Scientist: The target is the iron-sulfur cluster assembly protein CyaY from Photobacterium profundum: MMNDTEFHKLVDHALMIIEEGIDESGADIESETTGNVLTLEFENRSQIVINRQEPLHELWLASKSGGYHFKYNNGEWHCTRSGEEFFALVKRECSVHAGETVDWS

The starting design is an antibody Fv, numbered sequentially along each chain: VH: QVQLQESGPGLVKPSQTLSLTCSFSGFSLSTSGVGMGWIRQPSGKGLEWLAHITYDGDIYYNPSLKSRLTISKDTSKNQVSLKITSVTAADTAVYFCARLLDEQESFDSWGQGTLVTVSS VL: DIQMTQSTSSLSASVGDRVTITCRASQSISELLNWYQQKPGKAVKLLIYWADTLESGVPSRFSGSGSGTDYTLTISSLQQEDFATYFCQQALSESATFGQGTKLEIK

Predicted complex (target, then binder):
């Protein structure tokens, strides 16, 4: 359905939203993007890694607490296990790792 | 108790298809976040990942071998199978199956391995 | 493809020694790095995942560290049962790759 170019554009947009949201939130989170991978590092030295899995057109989020895979459908990324919306899950995981509420609009 | 056991032909002639089965117990492949993979080791050499299949049916193959590999599962029998076509002496190895846990991103439980020799 | 290199193929040490085994990735793998132990006649054993997290039941003398492309496995006081071959493996990509292995031998 979606081609690789479209997939990468959608992922790049999603990663940009996270980076801007983290800046907007004011939380002490370091972010680094190296082409395909966004790494978030928290004050407690824990990390969230957000990557893409091109063969299956999936977003992937991993931390020591678990790995989550997301497929794009109808304008949103949803977890393949739970159906949870991607940005909601990112905010929840960031809040856990930060030890405080991390939110943005 | 998690247990995995490989079974295979022992000896295969060149150009034939190698078929392997992994039988496991102590968990279900229908469990969310669980996968099963195949890794091989030629004598005196390192480990080479071949393929894995996940609980929801996603399949991943080693790109260098993809055209020769087929992985499949039978969740009701607690089995995962691997086929390798057109074998050569380079396919002689000990073959392992292993459970992949999505939460750890690791192969946390391995079988003891089964030796397959490709010889004319 | 992400290549994993264990530059030392064999290492000799004595019981009680502190031993460090190294692993280098061809690109940054964001600490998605696992360590495995292989002994003849036994199933391969997961030791460490996420670079530094010990798998349940693994003795505390094992530890992992590293970031970016460079990772280490350390055994703080080598025991007789630790003589084995050790493999690193990257988990960043769907195509898992292993290092060549480092065989730890008795001196």
């Amino acid at each position: 359905m979606m081609n690789d170019t479209e997939f990468h554009k959608l992922v790049d947009h999603a990663l940009m939203i996270i980076e801007e949201g983290i800046d907007e939130s004011g939380a002490d989170i370091e972010s680094e993007t190296t082409g395909n991978v966004l790494t978030l590092e928290f004050e407690n030295r824990s990390q969230i890694v957000i990557n893409r899995q091109e063969p299956l057109h999936e977003l992937w989020l991993a931390s020591k607490s678990g790995g989550y895979h997301f497929k794009y459908n109808n304008g949103e990324w949803h977890c393949t296990r739970s159906g949870e919306e991607f940005f909601a899950l990112v905010k929840r995981e960031c809040s856990v790792h930060a030890g405080e509420t991390v939110d943005w609009s | 108790q998690v247990q995995l056991q490989e079974s295979g032909p022992g000896l295969v002639k060149p150009s034939q298809t190698l078929s392997l089965t992994c039988s496991f117990s102590g968990f279900s492949l229908s469990t969310s976040g669980v996968g099963m993979g195949w890794i091989r080791q030629p004598s005196g050499k390192g480990l080479e990942w071949l393929a894995h299949i996940t609980y929801d049916g996603d399949i991943y193959y080693n790109p260098s071998l993809k055209s020769r590999l087929t992985i499949s599962k039978d969740t009701s029998k607690n089995q995962v199978s691997l086929k390798i076509t057109s074998v050569t002496a380079a396919d002689t190895a000990v073959y392992f199956c292993a459970r992949l846990l999505d939460e750890q991103e690791s192969f946390d439980s391995w079988g003891q391995g089964t030796l397959v020799t490709v010889s004319s | 493809d992400i290549q994993m290199t264990q530059s030392t193929s064999s290492l000799s040490a004595s019981v009680g020694d502190r031993v460090t085994i190294t692993c280098r990735a061809s690109q940054s793998i964001s600490e998605l790095l696992n360590w495995y132990q292989q002994k003849p006649g036994k199933a391969v054993k997961l030791l460490i995942y996420w670079a530094d997290t010990l798998e349940s039941g693994v003795p505390s003398r094992f530890s992992g560290s590293g970031s970016g492309t460079d990772y280490t496995l350390t055994i703080s006081s080598l025991q007789q049962e630790d003589f084995a071959t050790y493999f690193c493996q990257q988990a960043l990509s769907e195509s898992a790759t292993f290092g060549q292995g480092t065989k730890l031998e008795i001196k």

How does it sit?

Colleague: All structures and outcomes here are computed predictions about the interface, not measurements. I mark binder residues VH or VL; unmarked residues are the target's. VL L32 and VL W50 rest on a sheet surface formed by V49, W60 and A62. VH Y60 meets helical L56, while VH D102 hydrogen-bonds to H69 and forms a salt bridge with loop residue R81.

Scientist: Does the VL L32->V candidate bind more or less avidly than the start?

Colleague: Less avidly, by prediction. In CDR-L1, leucine spans V49 and W60, whereas valine reaches only W60, probably leaving this hydrophobic patch less covered.

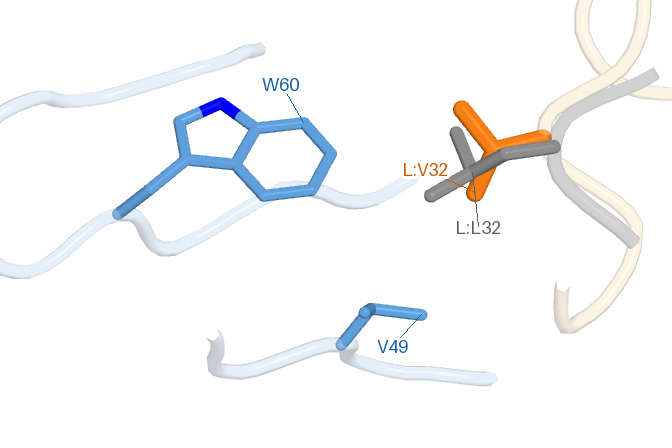
VL L32->V beside V49 and W60, with the old side chain gray, the new orange and target residues blue. Each close-up shows one of several predicted models, with close polar atoms joined by dashes; the description keeps to bonds found in a majority of the models.

Scientist: Is binding preserved, improved or reduced following VL S30->Q?

Colleague: Preserved, in the model. Glutamine loses serine's hydrogen bond to T39 but stays against V49, suggesting that bond is dispensable.

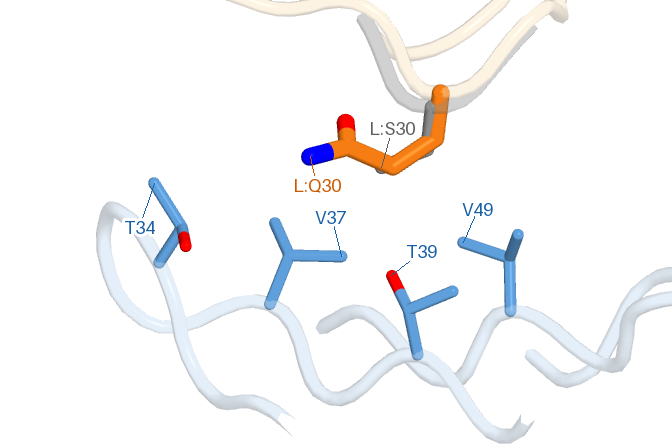
VL S30->Q with T34, V37, T39 and V49.

Scientist: What would you expect from VH E103->D + VL D52->Q?

Colleague: Expect roughly unchanged binding. VH D103 trades contact with G66 for a backbone hydrogen bond to G67, and pairs with R81 in place of VH D102. VL Q52 gives up the salt bridge to K64. Gains and losses may cancel.

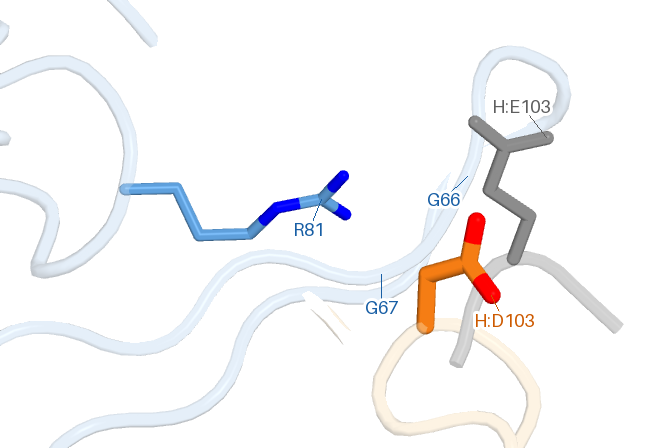
VH E103->D with G66, G67 and R81.

Scientist: Does VH E103->T + VL E31->Q undermine what the start does well?

Colleague: No, it is predicted to keep pace. Threonine only grazes G66, where glutamate packs, and VL position 31 skims Q47 with either side chain.

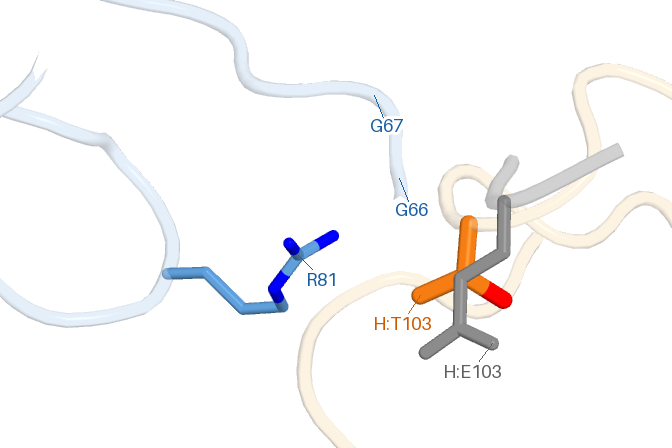
VH E103->T with G66, G67 and R81.

Scientist: Does VL T53->W bind more or less avidly?

Colleague: Less avidly, as modelled. In CDR-L2, tryptophan lies against K64, which threonine hardly reaches, but VL L32 loses W60. That may be a poor exchange.

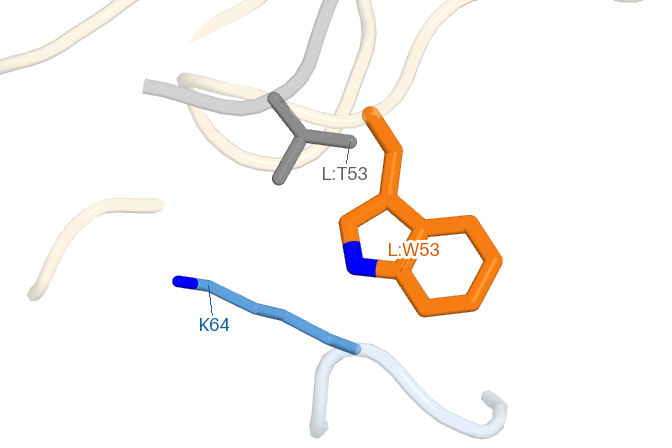
VL T53->W beside K64.

Scientist: How does binding fare following VL S30->G + VL E55->H?

Colleague: Predicted binding is reduced. Glycine loses the T39 hydrogen bond and most contact with V49, while VL position 55 has no stable partner either way. The missing side chain may matter, but neither mutation is isolated.

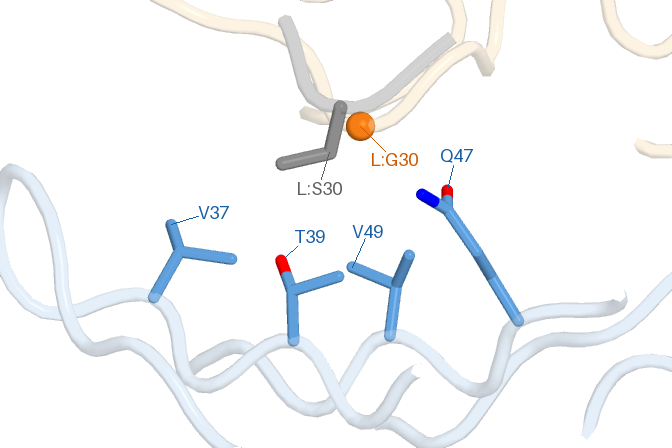
VL S30->G with V37, T39, Q47 and V49.

Scientist: What should I expect from VH D56->S + VH D58->N?

Colleague: Expect about the same binding. In CDR-H2, serine drops a faint contact with T80. Asparagine keeps L56 and replaces a like-charge encounter with E58 by a hydrogen bond, which sounds favorable, yet the pair brings no net gain.

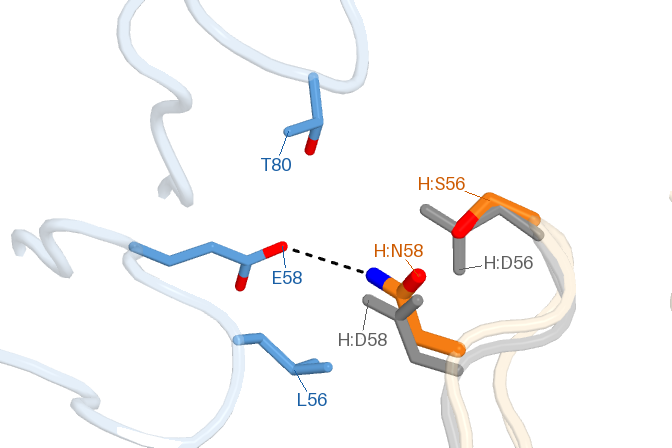
VH D56->S + VH D58->N with L56, E58 and T80.

Scientist: Does VH D102->N + VL D52->W undermine the interface?

Colleague: Yes, severely, by prediction. The original aspartates form salt bridges with R81 and K64 respectively, and both charges disappear. No reliable bound arrangement emerges, so new contacts cannot tell us which mutation is responsible.

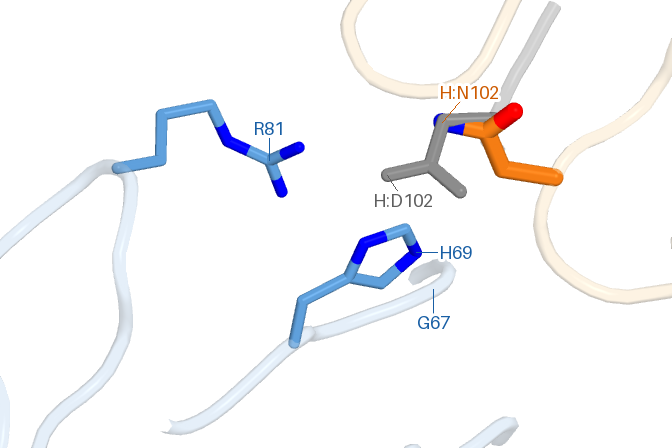
VH D102->N with G67, H69 and R81.

Scientist: Would VL L32->W bind more or less avidly?

Colleague: Far less avidly, the model suggests, and the binder's placement becomes uncertain. Tryptophan may be too bulky for leucine's place against V49 and W60. Alongside the valine result, this implies a narrow size preference.

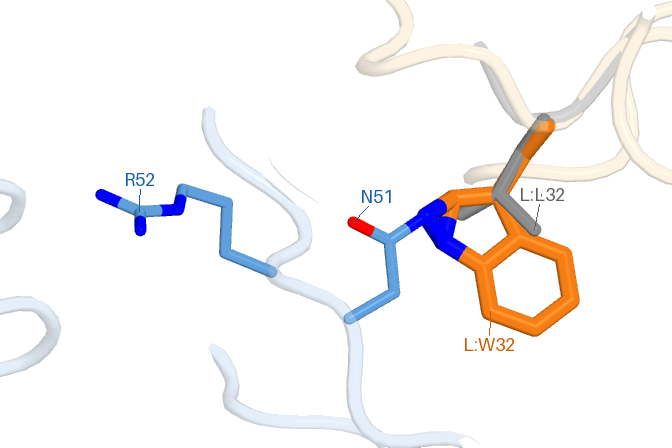
VL L32->W with N51 and R52, the old binder overlaid on the new pose.

Scientist: What happens to binding following VH E103->S + VL A91->S?

Colleague: It is predicted to hold steady. VH S103 loosens the contact with G66, and VL position 91 only brushes W60 before and after. Neither original side chain seems essential.

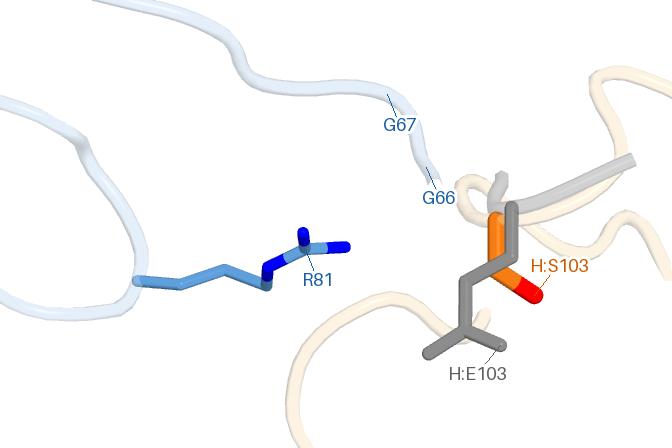
VH E103->S with G66, G67 and R81.

Scientist: What would you expect with VH G33->W + VL A91->L?

Colleague: Expect weaker binding, so the start remains the best design so far. Tryptophan packs against R81, which glycine scarcely meets, but leucine adds little at W60. VL S30 and VL L32 both lose V49, which may outweigh the gain.

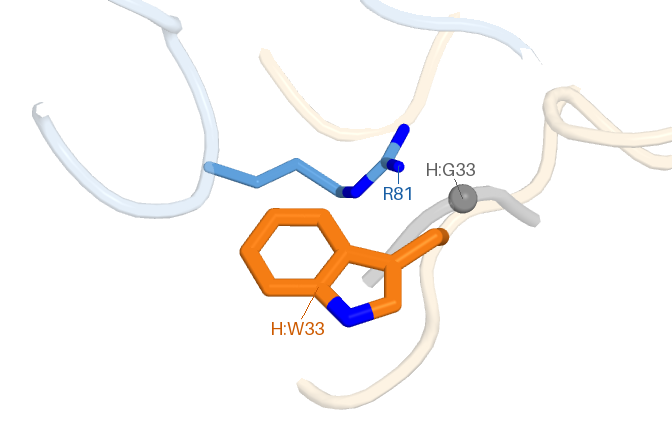
VH G33->W beside R81.

Scientist: Does VH Y60->V + VL E31->F undermine what already works?

Colleague: No, it builds on it with a large predicted gain, becoming the best design so far. Valine keeps L56 and adds P55. Where glutamate merely skims Q47, phenylalanine covers Q47, V49, A62 and S63. An aromatic ring plausibly suits this partly hydrophobic surface better than a charge, though either mutation could contribute.

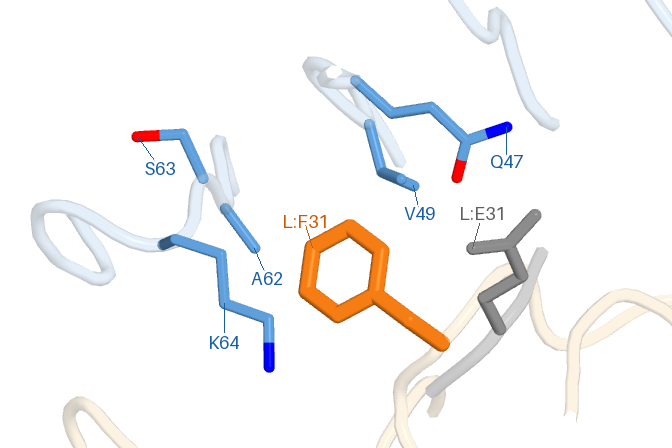
VL E31->F with Q47, V49, A62 and S63.

Scientist: Does VH E103->R + VL F31->N bind more or less avidly than that design?

Colleague: Less avidly, by prediction. Asparagine retains only a trace of the ring's contacts, at Q47. VH E103 pairs with R81 in this background, and arginine puts a like charge there instead. Both changes could hurt.

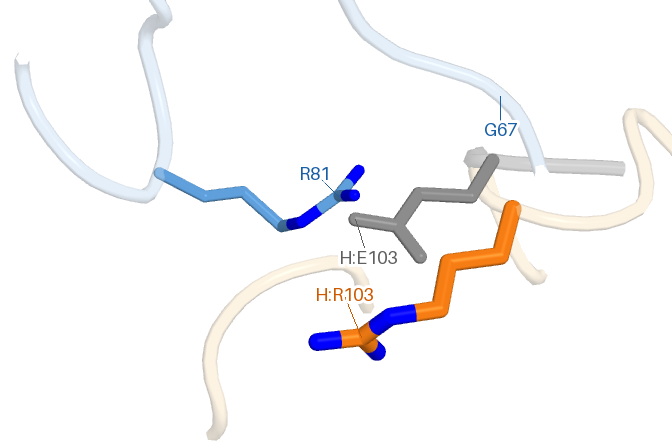
VH E103->R with G67 and R81.

Scientist: Is binding preserved, improved or reduced following VL F31->E + VL A91->S?

Colleague: Reduced, in the model. Glutamate gives up the ring's packing on the sheet, while serine, like alanine, hardly meets W60. Since that serine is tolerated in an earlier pair, losing phenylalanine is the likelier cause.

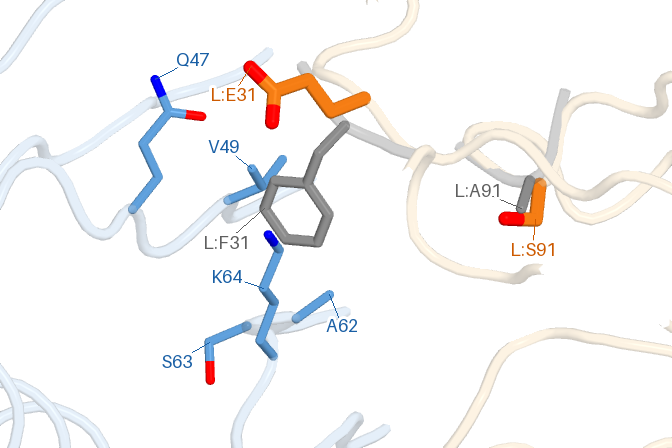
VL F31->E + VL A91->S with Q47, V49, A62 and S63.

Scientist: What do you expect from VL E94->N?

Colleague: Expect little change in binding. This CDR-L3 position keeps its backbone hydrogen bond and packing with Q53. It sheds the like charge near E58 but also loses L56, perhaps an even trade.

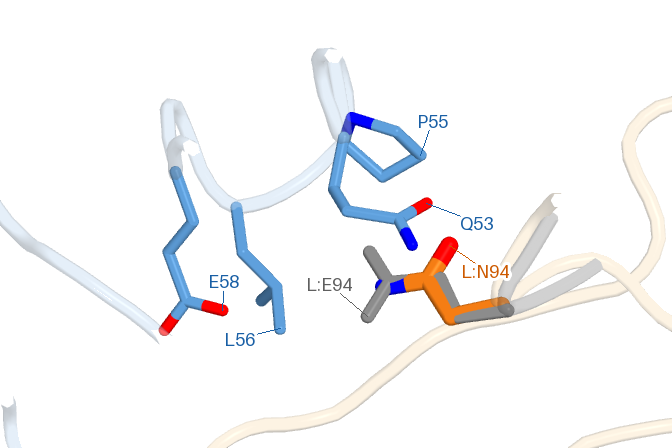
VL E94->N with Q53, L56 and E58.

Scientist: Does VL E94->I undermine the best design so far?

Colleague: No, it improves predicted binding slightly and is carried forward. Isoleucine also removes the charge near E58, but keeps Q53 and L56 and adds P55. The comparison with asparagine suggests that nonpolar packing supplies the benefit.

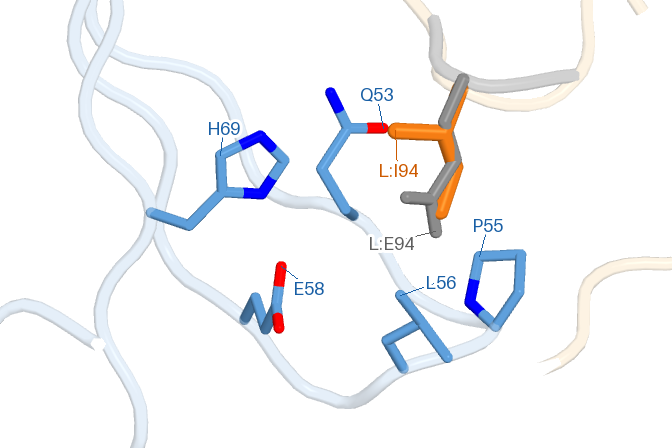
VL E94->I with Q53, P55, L56 and E58.

Scientist: Does VH E103->R + VL I94->L bind more or less avidly than that?

Colleague: Less avidly, as computed. Arginine shifts to S65 and G66, losing the R81 salt bridge and the G67 backbone bond. Leucine, branched differently from isoleucine, misses P55. Their effects cannot be separated here.

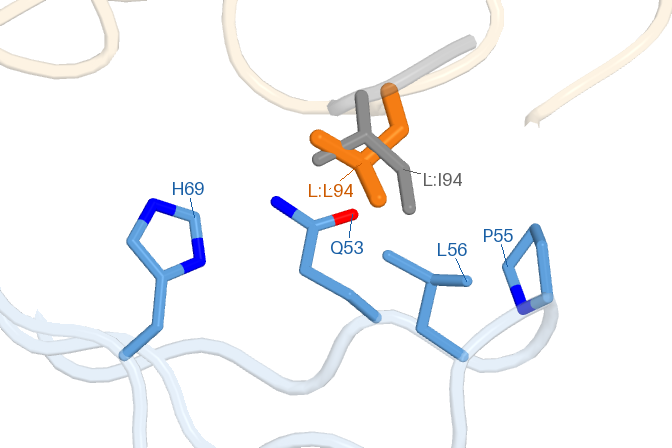
VL I94->L with Q53, P55 and L56.

Scientist: How does binding fare following VH E103->S + VL S30->Y?

Colleague: Predicted binding improves, and both mutations stay. Tyrosine lies across V37, T39 and V49, where VL S30 makes only glancing contact with the sheet in this background. VH S103 keeps the backbone bond to G67, while the R81 salt bridge passes to VH D102. Wider sheet coverage is a plausible explanation, though tyrosine never appears as a lone mutation.

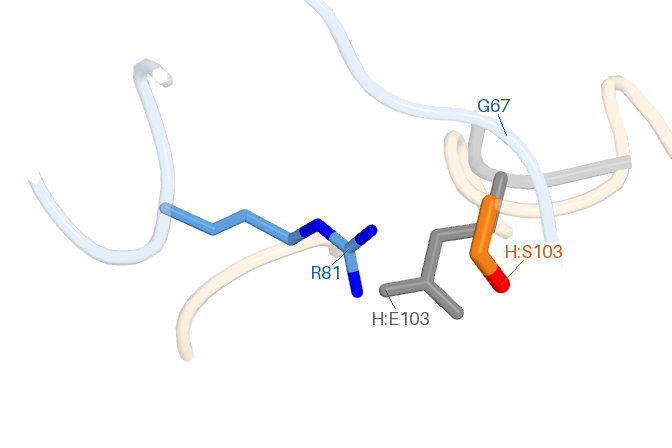
VH E103->S with G67 and R81.

Scientist: Which design comes out best overall?

Colleague: The one carrying VH Y60->V + VH E103->S + VL S30->Y + VL E31->F + VL E94->I. It ranks far above the start, with a confidently predicted interface.

Its sequence is: VH: QVQLQESGPGLVKPSQTLSLTCSFSGFSLSTSGVGMGWIRQPSGKGLEWLAHITYDGDIVYNPSLKSRLTISKDTSKNQVSLKITSVTAADTAVYFCARLLDSQESFDSWGQGTLVTVSS VL: DIQMTQSTSSLSASVGDRVTITCRASQSIYFLLNWYQQKPGKAVKLLIYWADTLESGVPSRFSGSGSGTDYTLTISSLQQEDFATYFCQQALSISATFGQGTKLEIK

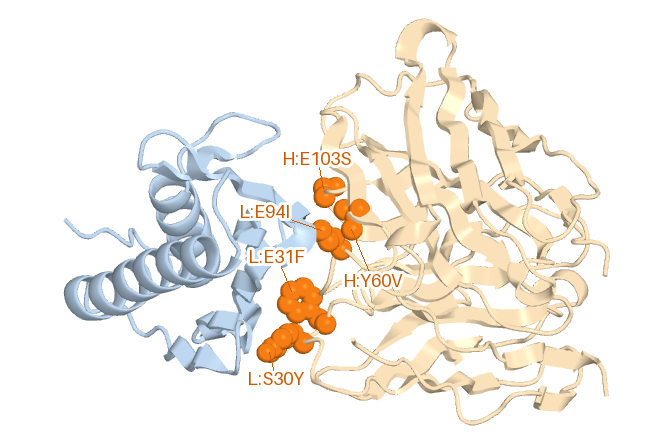
The final complex, with the target pale blue, the binder pale orange and side chains differing from the start as orange spheres.

Scientist: So what does this target want from a binder?

Colleague: The predictions favor broad nonpolar coverage of the sheet around V49 and W60: aromatics at VL positions 30 and 31, leucine at VL 32, and the retained VL W50 alongside. At P55 and L56, they favor the branched hydrophobic VL I94, accompanied by VH V60, whose separate contribution is unknown.

The favored design also keeps an acid, VH D102, against R81, and backbone hydrogen bonds from CDR-L3 to N51 and Q53. VH position 103 accepts acidic or small polar residues, whereas both candidates with arginine there fall behind. The predictions argue against shrinking or enlarging VL L32, putting a polar residue back at VL 31, or adding peripheral tryptophans at the expense of contact with V49 and W60.